Designing a minibinder against a Streptomyces glyoxalase

The chemical problem at this site on the glyoxalase from Streptomyces griseochromogenes is a mixed surface. Aromatic and small side chains lie along its strands, with acidic and basic residues close by, so a binder has to deal with both nonpolar surface and charges that are costly to take out of water.

The target sequence is: MAILKTYARLWSEDLDKALPPLVELVGADPHLRFEFEDVEVGAIGDFLVIAGTADAAARLPRGTTTVIVSDLDQVQTVLTSHGAEVTFGPAQGPTGSYLFARHADGSEVEYVQWKPELEAQIIM

The starting design, a helical minibinder of 85 residues, is: SENLENKTIEELLEMFGGLAMRARAASGEKMNAVDIVALGNELAETGDEEIAEEILEELKKYLSEEDYERAKRVVYMIMKKAREQ

Predicted starting complex, target first:
């Protein structure tokens, strides 16, 4: 199983302001919250909210989607065999290893393999 | 945050990845960030000073002076901890 979860990425200047309306709409609390570089990240439902200043946002790769996968190496192999280009990584992040890829059609997507304990906690 | 001695190699590689991402952005995506991150992983396994120097030579082209000084401290600490293993 290659794809475990797909998040729509949202941008905000303040995570504490962005989350409450999503909590009400989704009907659940965030299941993950962490810092990465100059941004704070909160996962709720199928949303990944990335919060920071405009300058911090400009330093991150563009993309609307973060996809959690069970095997990042396998996903990378499949992506490149279909004309995608890895644009950053594979690298180590707070929740596991990650890369950004630009698909042949120009879509930019982050792919993440969570650490085993986090995958087990959230995916079951 | 400035006390790198207390960081694990994994935590230092996370910091390094962020610096590589800053350098990639500053370079207008001209820097080969895939290669630089791979060199960081190799440095963490080998402690090879030539790898550290190659990384820093590339990062210096794109990082601000302040970020470059931070990158030097992170890269050399990765090297130091790799040699202690």

All the structures here, and every verdict on whether a replacement helps, hurts or leaves binding alone, come from computation rather than measurement. Each round is built on, and compared with, the best design so far, which I call the current lead.

Round 1 tries A20E in the first helix. Put simply, the binder is predicted to stick far less tightly. The alanine rests against target F88, whereas the glutamate variant cannot be placed reliably on the target. A longer, charged side chain probably fits badly where a methyl group meets an aromatic ring. The starting design remains the current lead.

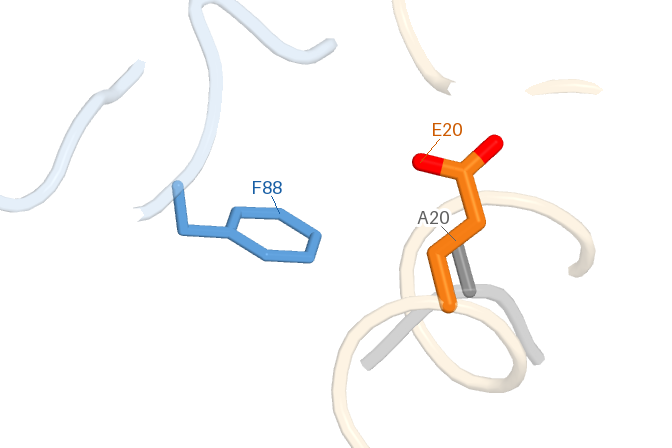
A20E beside target F88, with the old side chain in gray, the new one in orange and the target's residues in blue. Only one of the repeated predictions is pictured each time, with dashes for its possible hydrogen bonds; a bond that most other predictions lack is treated as absent in the text.

Round 2 combines E10A in the first helix with A33K in the second. The computed binding call is a loss. Binder E10 normally forms a salt bridge with target K115, and binder A33 touches target F88. The variant has no dependable bound arrangement, so the cause could be the missing charge pair, the lysine beside the ring, or both. Neither is kept.

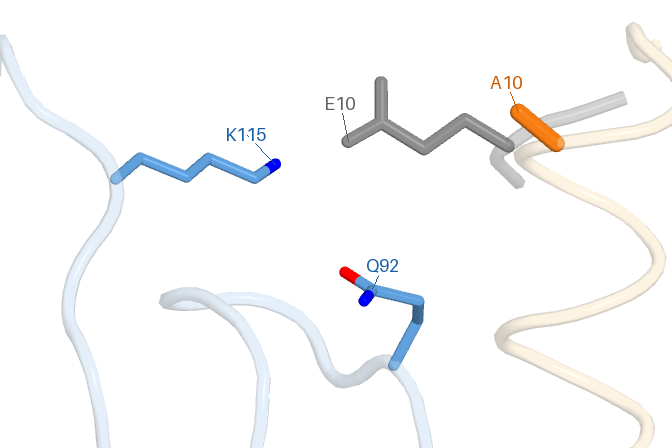
E10A, with target Q92 and K115.

Round 3 pairs E10D with A20E, and the predicted outcome is a large loss of affinity. Aspartate keeps the charge facing target K115 but shortens its reach, while glutamate again replaces the alanine on target F88. No trustworthy complex emerges and the pair is dropped. Since A20E alone does similar damage, this says little about E10D.

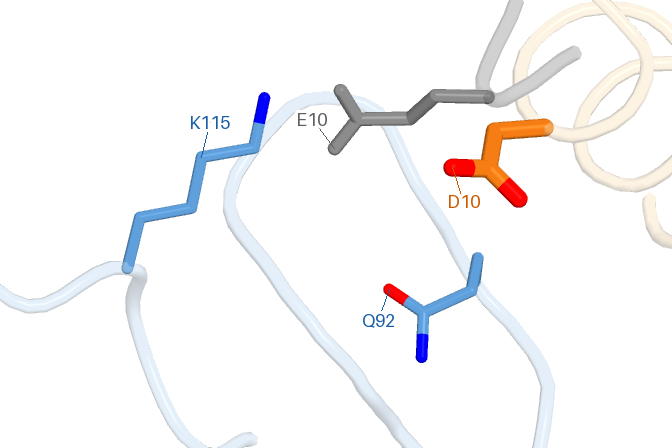
E10D, with target Q92 and K115.

Round 4 makes L13I in the first helix, and the binder is expected to stick much as before. Leucine only grazes target Q92, and isoleucine sits against it more fully. Elsewhere, binder V34 loses target F88, and binder E29 comes near the like charge of target E108. These small shifts may offset one another, and leucine stays.

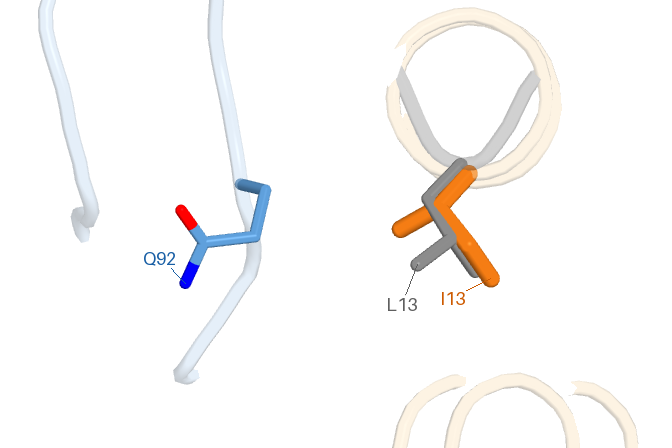
L13I, with target Q92.

Round 5 introduces R24E and A25I in the first helix. The modelled call is a heavy loss. Binder R24 lies against target T87 and F88 and hydrogen bonds to the T87 backbone, while binder A25 touches target R59. The variant finds no convincing placement. An acid may be unwelcome near the ring, or branched isoleucine may fit poorly, but the effects cannot be separated. Both are discarded.

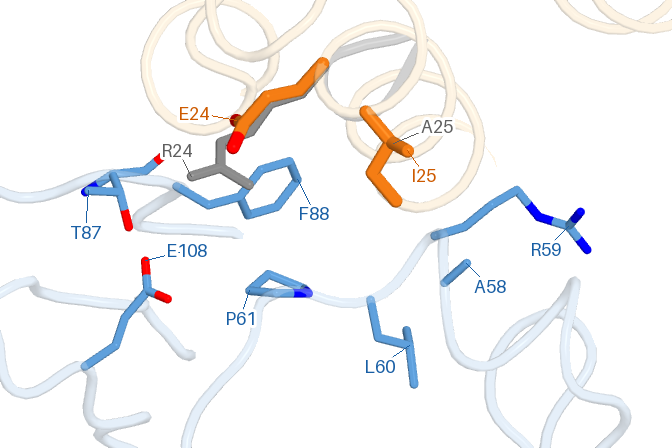
R24E and A25I laid onto the earlier design's pose, with target residues including R59, T87 and F88.

Round 6 tests E29D in the loop after the first helix, with essentially no change in predicted affinity. The shorter acid gives up the salt bridge to target R102 and has no lasting partner. Binder R24 also loses target F88, while binder R70 gains a salt bridge to target E37. Either the loop bridge is worth little or the new one compensates. The current lead keeps E29.

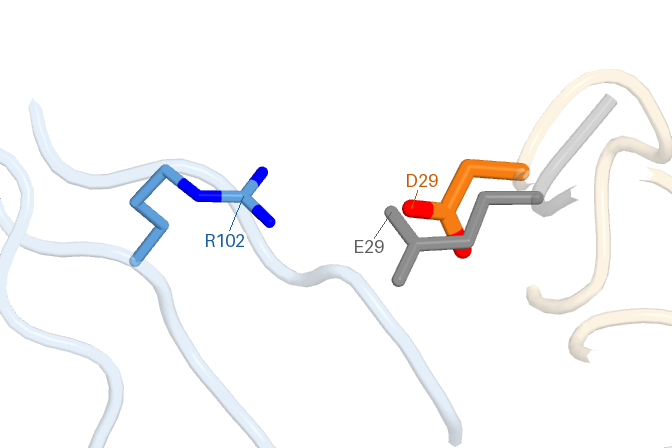
E29D, with target R102.

Round 7 makes E14V in the first helix. In short, the binder is predicted to hold on far more tightly. Glutamate lies against target Q92 and G93 without a salt bridge. Valine retains those contacts and adds target F36 and P94, although binder R24 slips off target F88. The likely explanation is that a compact hydrocarbon suits the phenylalanine and proline rings and avoids partly burying an unpaired charge. This variant becomes the current lead.

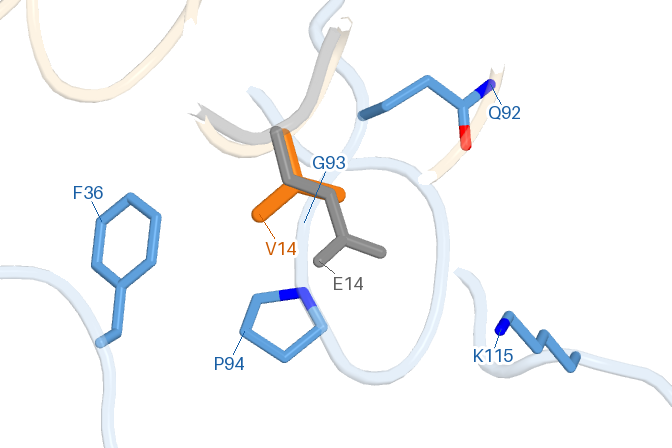
E14V, with target F36, Q92, G93, P94 and K115.

Round 8 tries E57D in the third helix, and the computed call is no change. Neither acid makes a persistent contact with the target, so an indifferent result is unsurprising. The replacement is not carried forward.

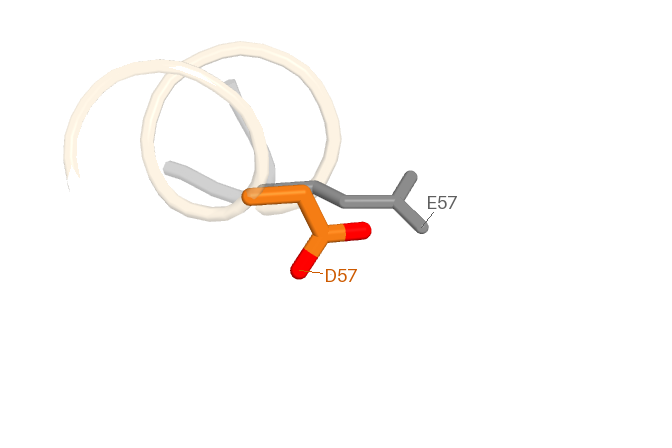
E57D, with no target residue near enough to draw.

Round 9 combines M21W and R24Y in the first helix. The predicted outcome is a gain of affinity. Methionine touches target F36, L60, P61, F88 and Y98. Tryptophan keeps P61 and F88, gives up the others, reaches target F100 and hydrogen bonds to the backbone of target R59. Tyrosine loses the arginine's hydrogen bond but lies against both T87 and F88 on the target, and it removes a positive charge near target R102.

Binder E29 also picks up a salt bridge to target R62 while approaching the acidic target E108. Aromatic packing around F88 and reduced repulsion from R102 are plausible reasons for the gain, though neither replacement can be credited alone. Both join V14 in the current lead.

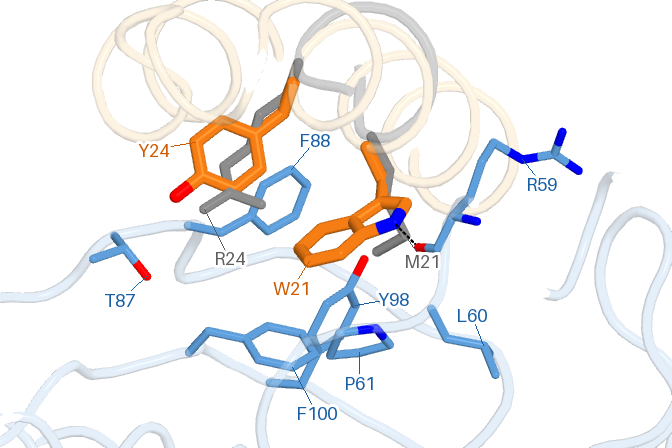
M21W and R24Y, with target residues including R59, P61, T87, F88 and F100.

Round 10 makes A25R, which in the model leaves the binder sticking about as tightly. Arginine preserves the alanine's contact with target R59 and adds hydrogen bonds to the backbone of target A58, R59 and L60. The cost of ordering and desolvating a flexible, charged side chain may cancel their benefit. Alanine stays.

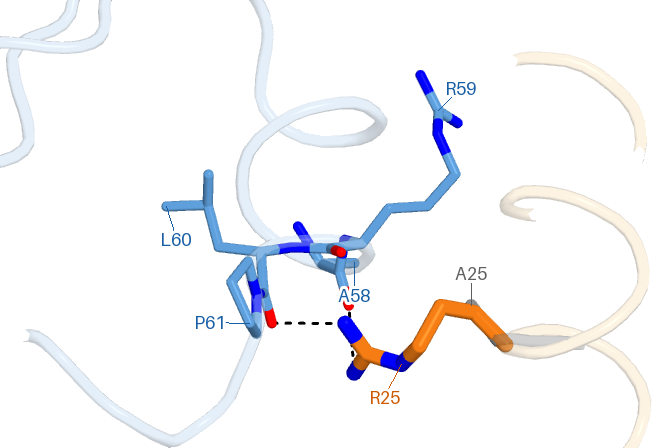
A25R, with target A58, R59, L60 and P61.

Round 11 tests V34M in the second helix. The predicted binding call is a large loss. In the current lead, valine nestles against target V86, T87 and F88, but methionine merely brushes target Q76, V86 and G89. Both side chains are hydrophobic, which suggests that this strand prefers the short, branched shape. Valine is retained.

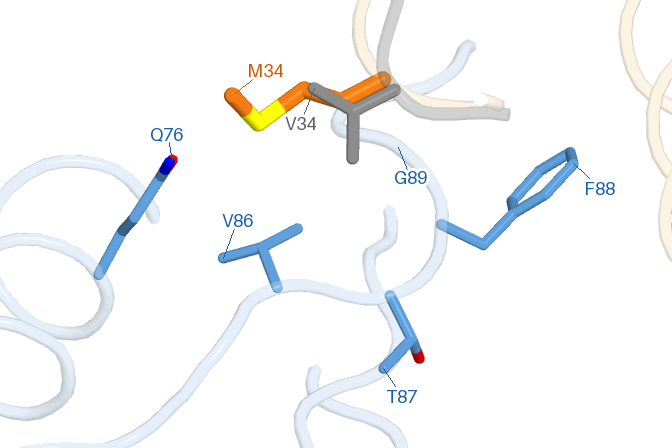
V34M, with target Q76, V86, T87, F88 and G89.

Round 12 tries E29Q, and predicted affinity is about unchanged. Glutamate bridges to target R62 and R102 but sits near the negative target E108. Glutamine touches R62 and hydrogen bonds to it, shedding attraction and repulsion together. Taken with E29D, this suggests that the loop's salt bridges bring little net benefit. The current lead stands.

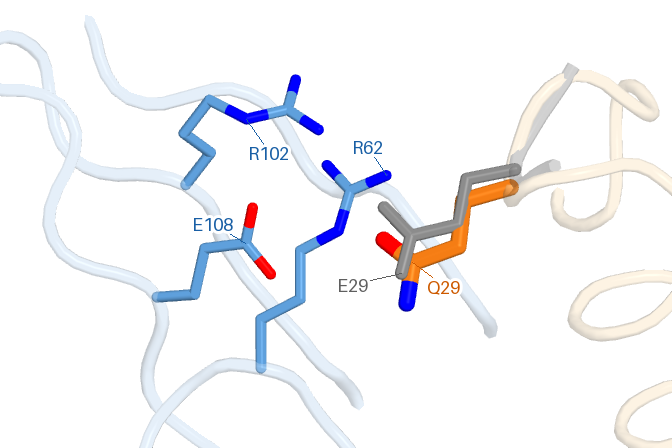
E29Q, with target R62, R102 and E108.

Round 13 makes V37A in the second helix, and the binder is expected to hold about as well as before. Valine contacts target F88 and A91, whereas alanine touches target G89, and binder V34 loses F88 as well. The contacts do not explain why giving up that packing costs so little. The replacement is not adopted.

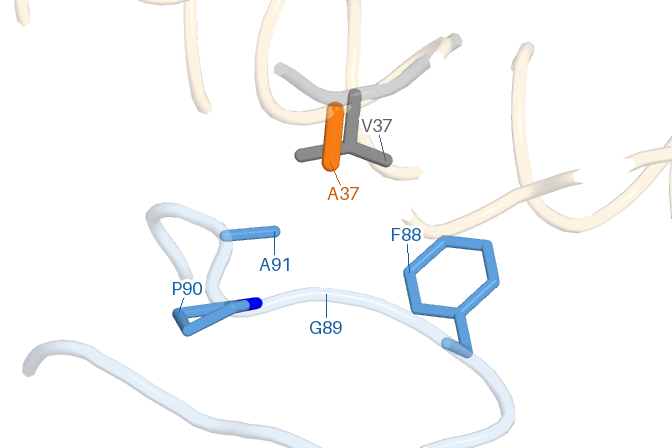
V37A, with target F88, G89, P90 and A91.

Round 14 tests R22W in the first helix. The computed call is a severe loss. Arginine forms salt bridges with target E37 and D38, despite lying against the positive target R59. Tryptophan touches E37 and R59 but cannot pair with the acids. Binder W21 also trades target F100 for L60, and binder A25 loses target R59. Losing the charge pairs probably hurts directly and unsettles the neighbouring packing, so arginine stays.

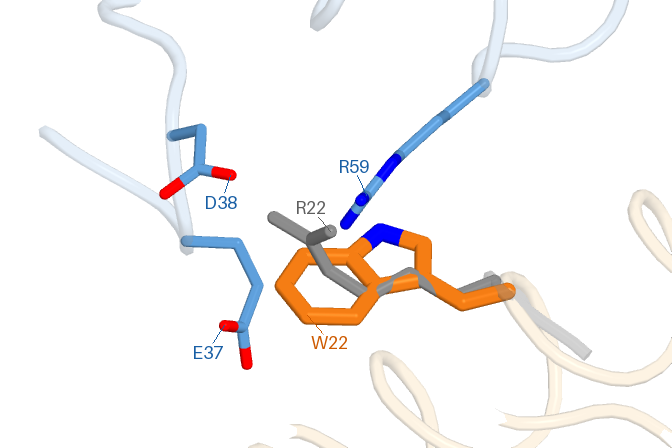
R22W, with target E37, D38 and R59.

Round 15 combines V14D and V37Q, and the predicted outcome is a large drop in affinity. Binder V14 had covered target F36, Q92, G93 and P94, and binder V37 had met target F88 and A91. The variant's position on the target is too uncertain to read new contacts. Round 7 makes the returning acid a reasonable suspect, but the longer, polar glutamine may contribute. Neither is kept.

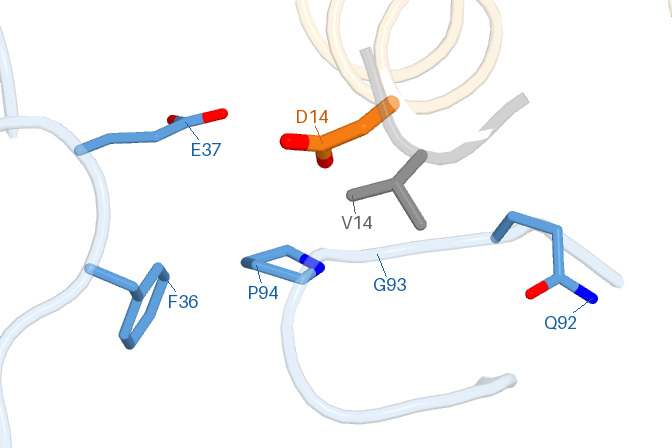
V14D, with target F36, E37, Q92, G93 and P94.

Round 16 introduces E10K and V34K. Put plainly, the binder is predicted to stick less tightly. Binder K10 loses the salt bridge to target K115 and only skims target Q92. Binder K34 keeps target V86 but loses T87 and F88. Charge reversal and poorer packing could each be responsible, and the pair is set aside.

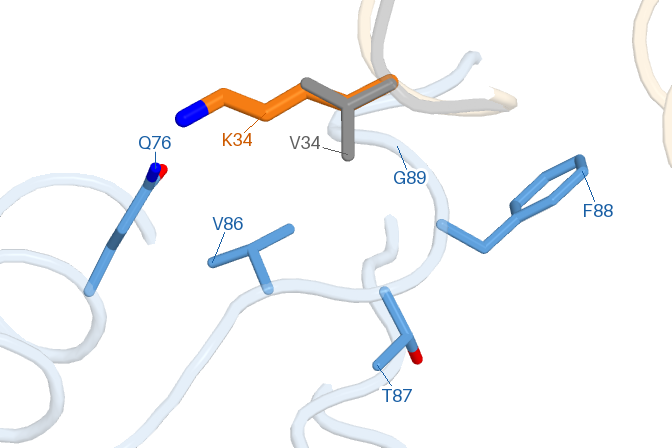
V34K, with target Q76, V86, T87, F88 and G89.

The best design overall is the one from round 9, carrying E14V, M21W and R24Y. It is predicted to bind far better than the start, and its interface is modelled with confidence.

Its sequence is: SENLENKTIEELLVMFGGLAWRAYAASGEKMNAVDIVALGNELAETGDEEIAEEILEELKKYLSEEDYERAKRVVYMIMKKAREQ

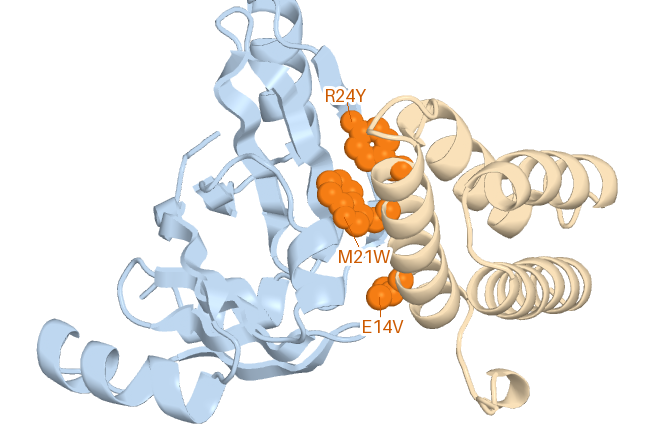
The whole final complex, with the target in pale blue, the binder in pale orange and the side chains changed by E14V, M21W and R24Y as orange spheres.

For this target, the predictions favor closely fitted nonpolar contacts from the binder's first two helices. The clearest single gain is a compact hydrophobic residue at position 14, against target F36 and P94. Around target F88 and its strand, they favor a small alanine at binder position 20, a short, branched valine at 34, and tryptophan at 21 with tyrosine at 24, which are supported only as a pair. They also favor arginine at 22, facing target E37 and D38. Keeping binder E10 and A33 looks prudent, though neither is tested alone.

Binder positions 13, 25, 29 and 37 tolerate the single replacements tried, and extra hydrogen bonds there do not necessarily raise predicted affinity. The things to avoid, by these predictions, are acids at 14 or 20, long side chains at 34, and an aromatic residue in place of the arginine that pairs with the target's acidic loop.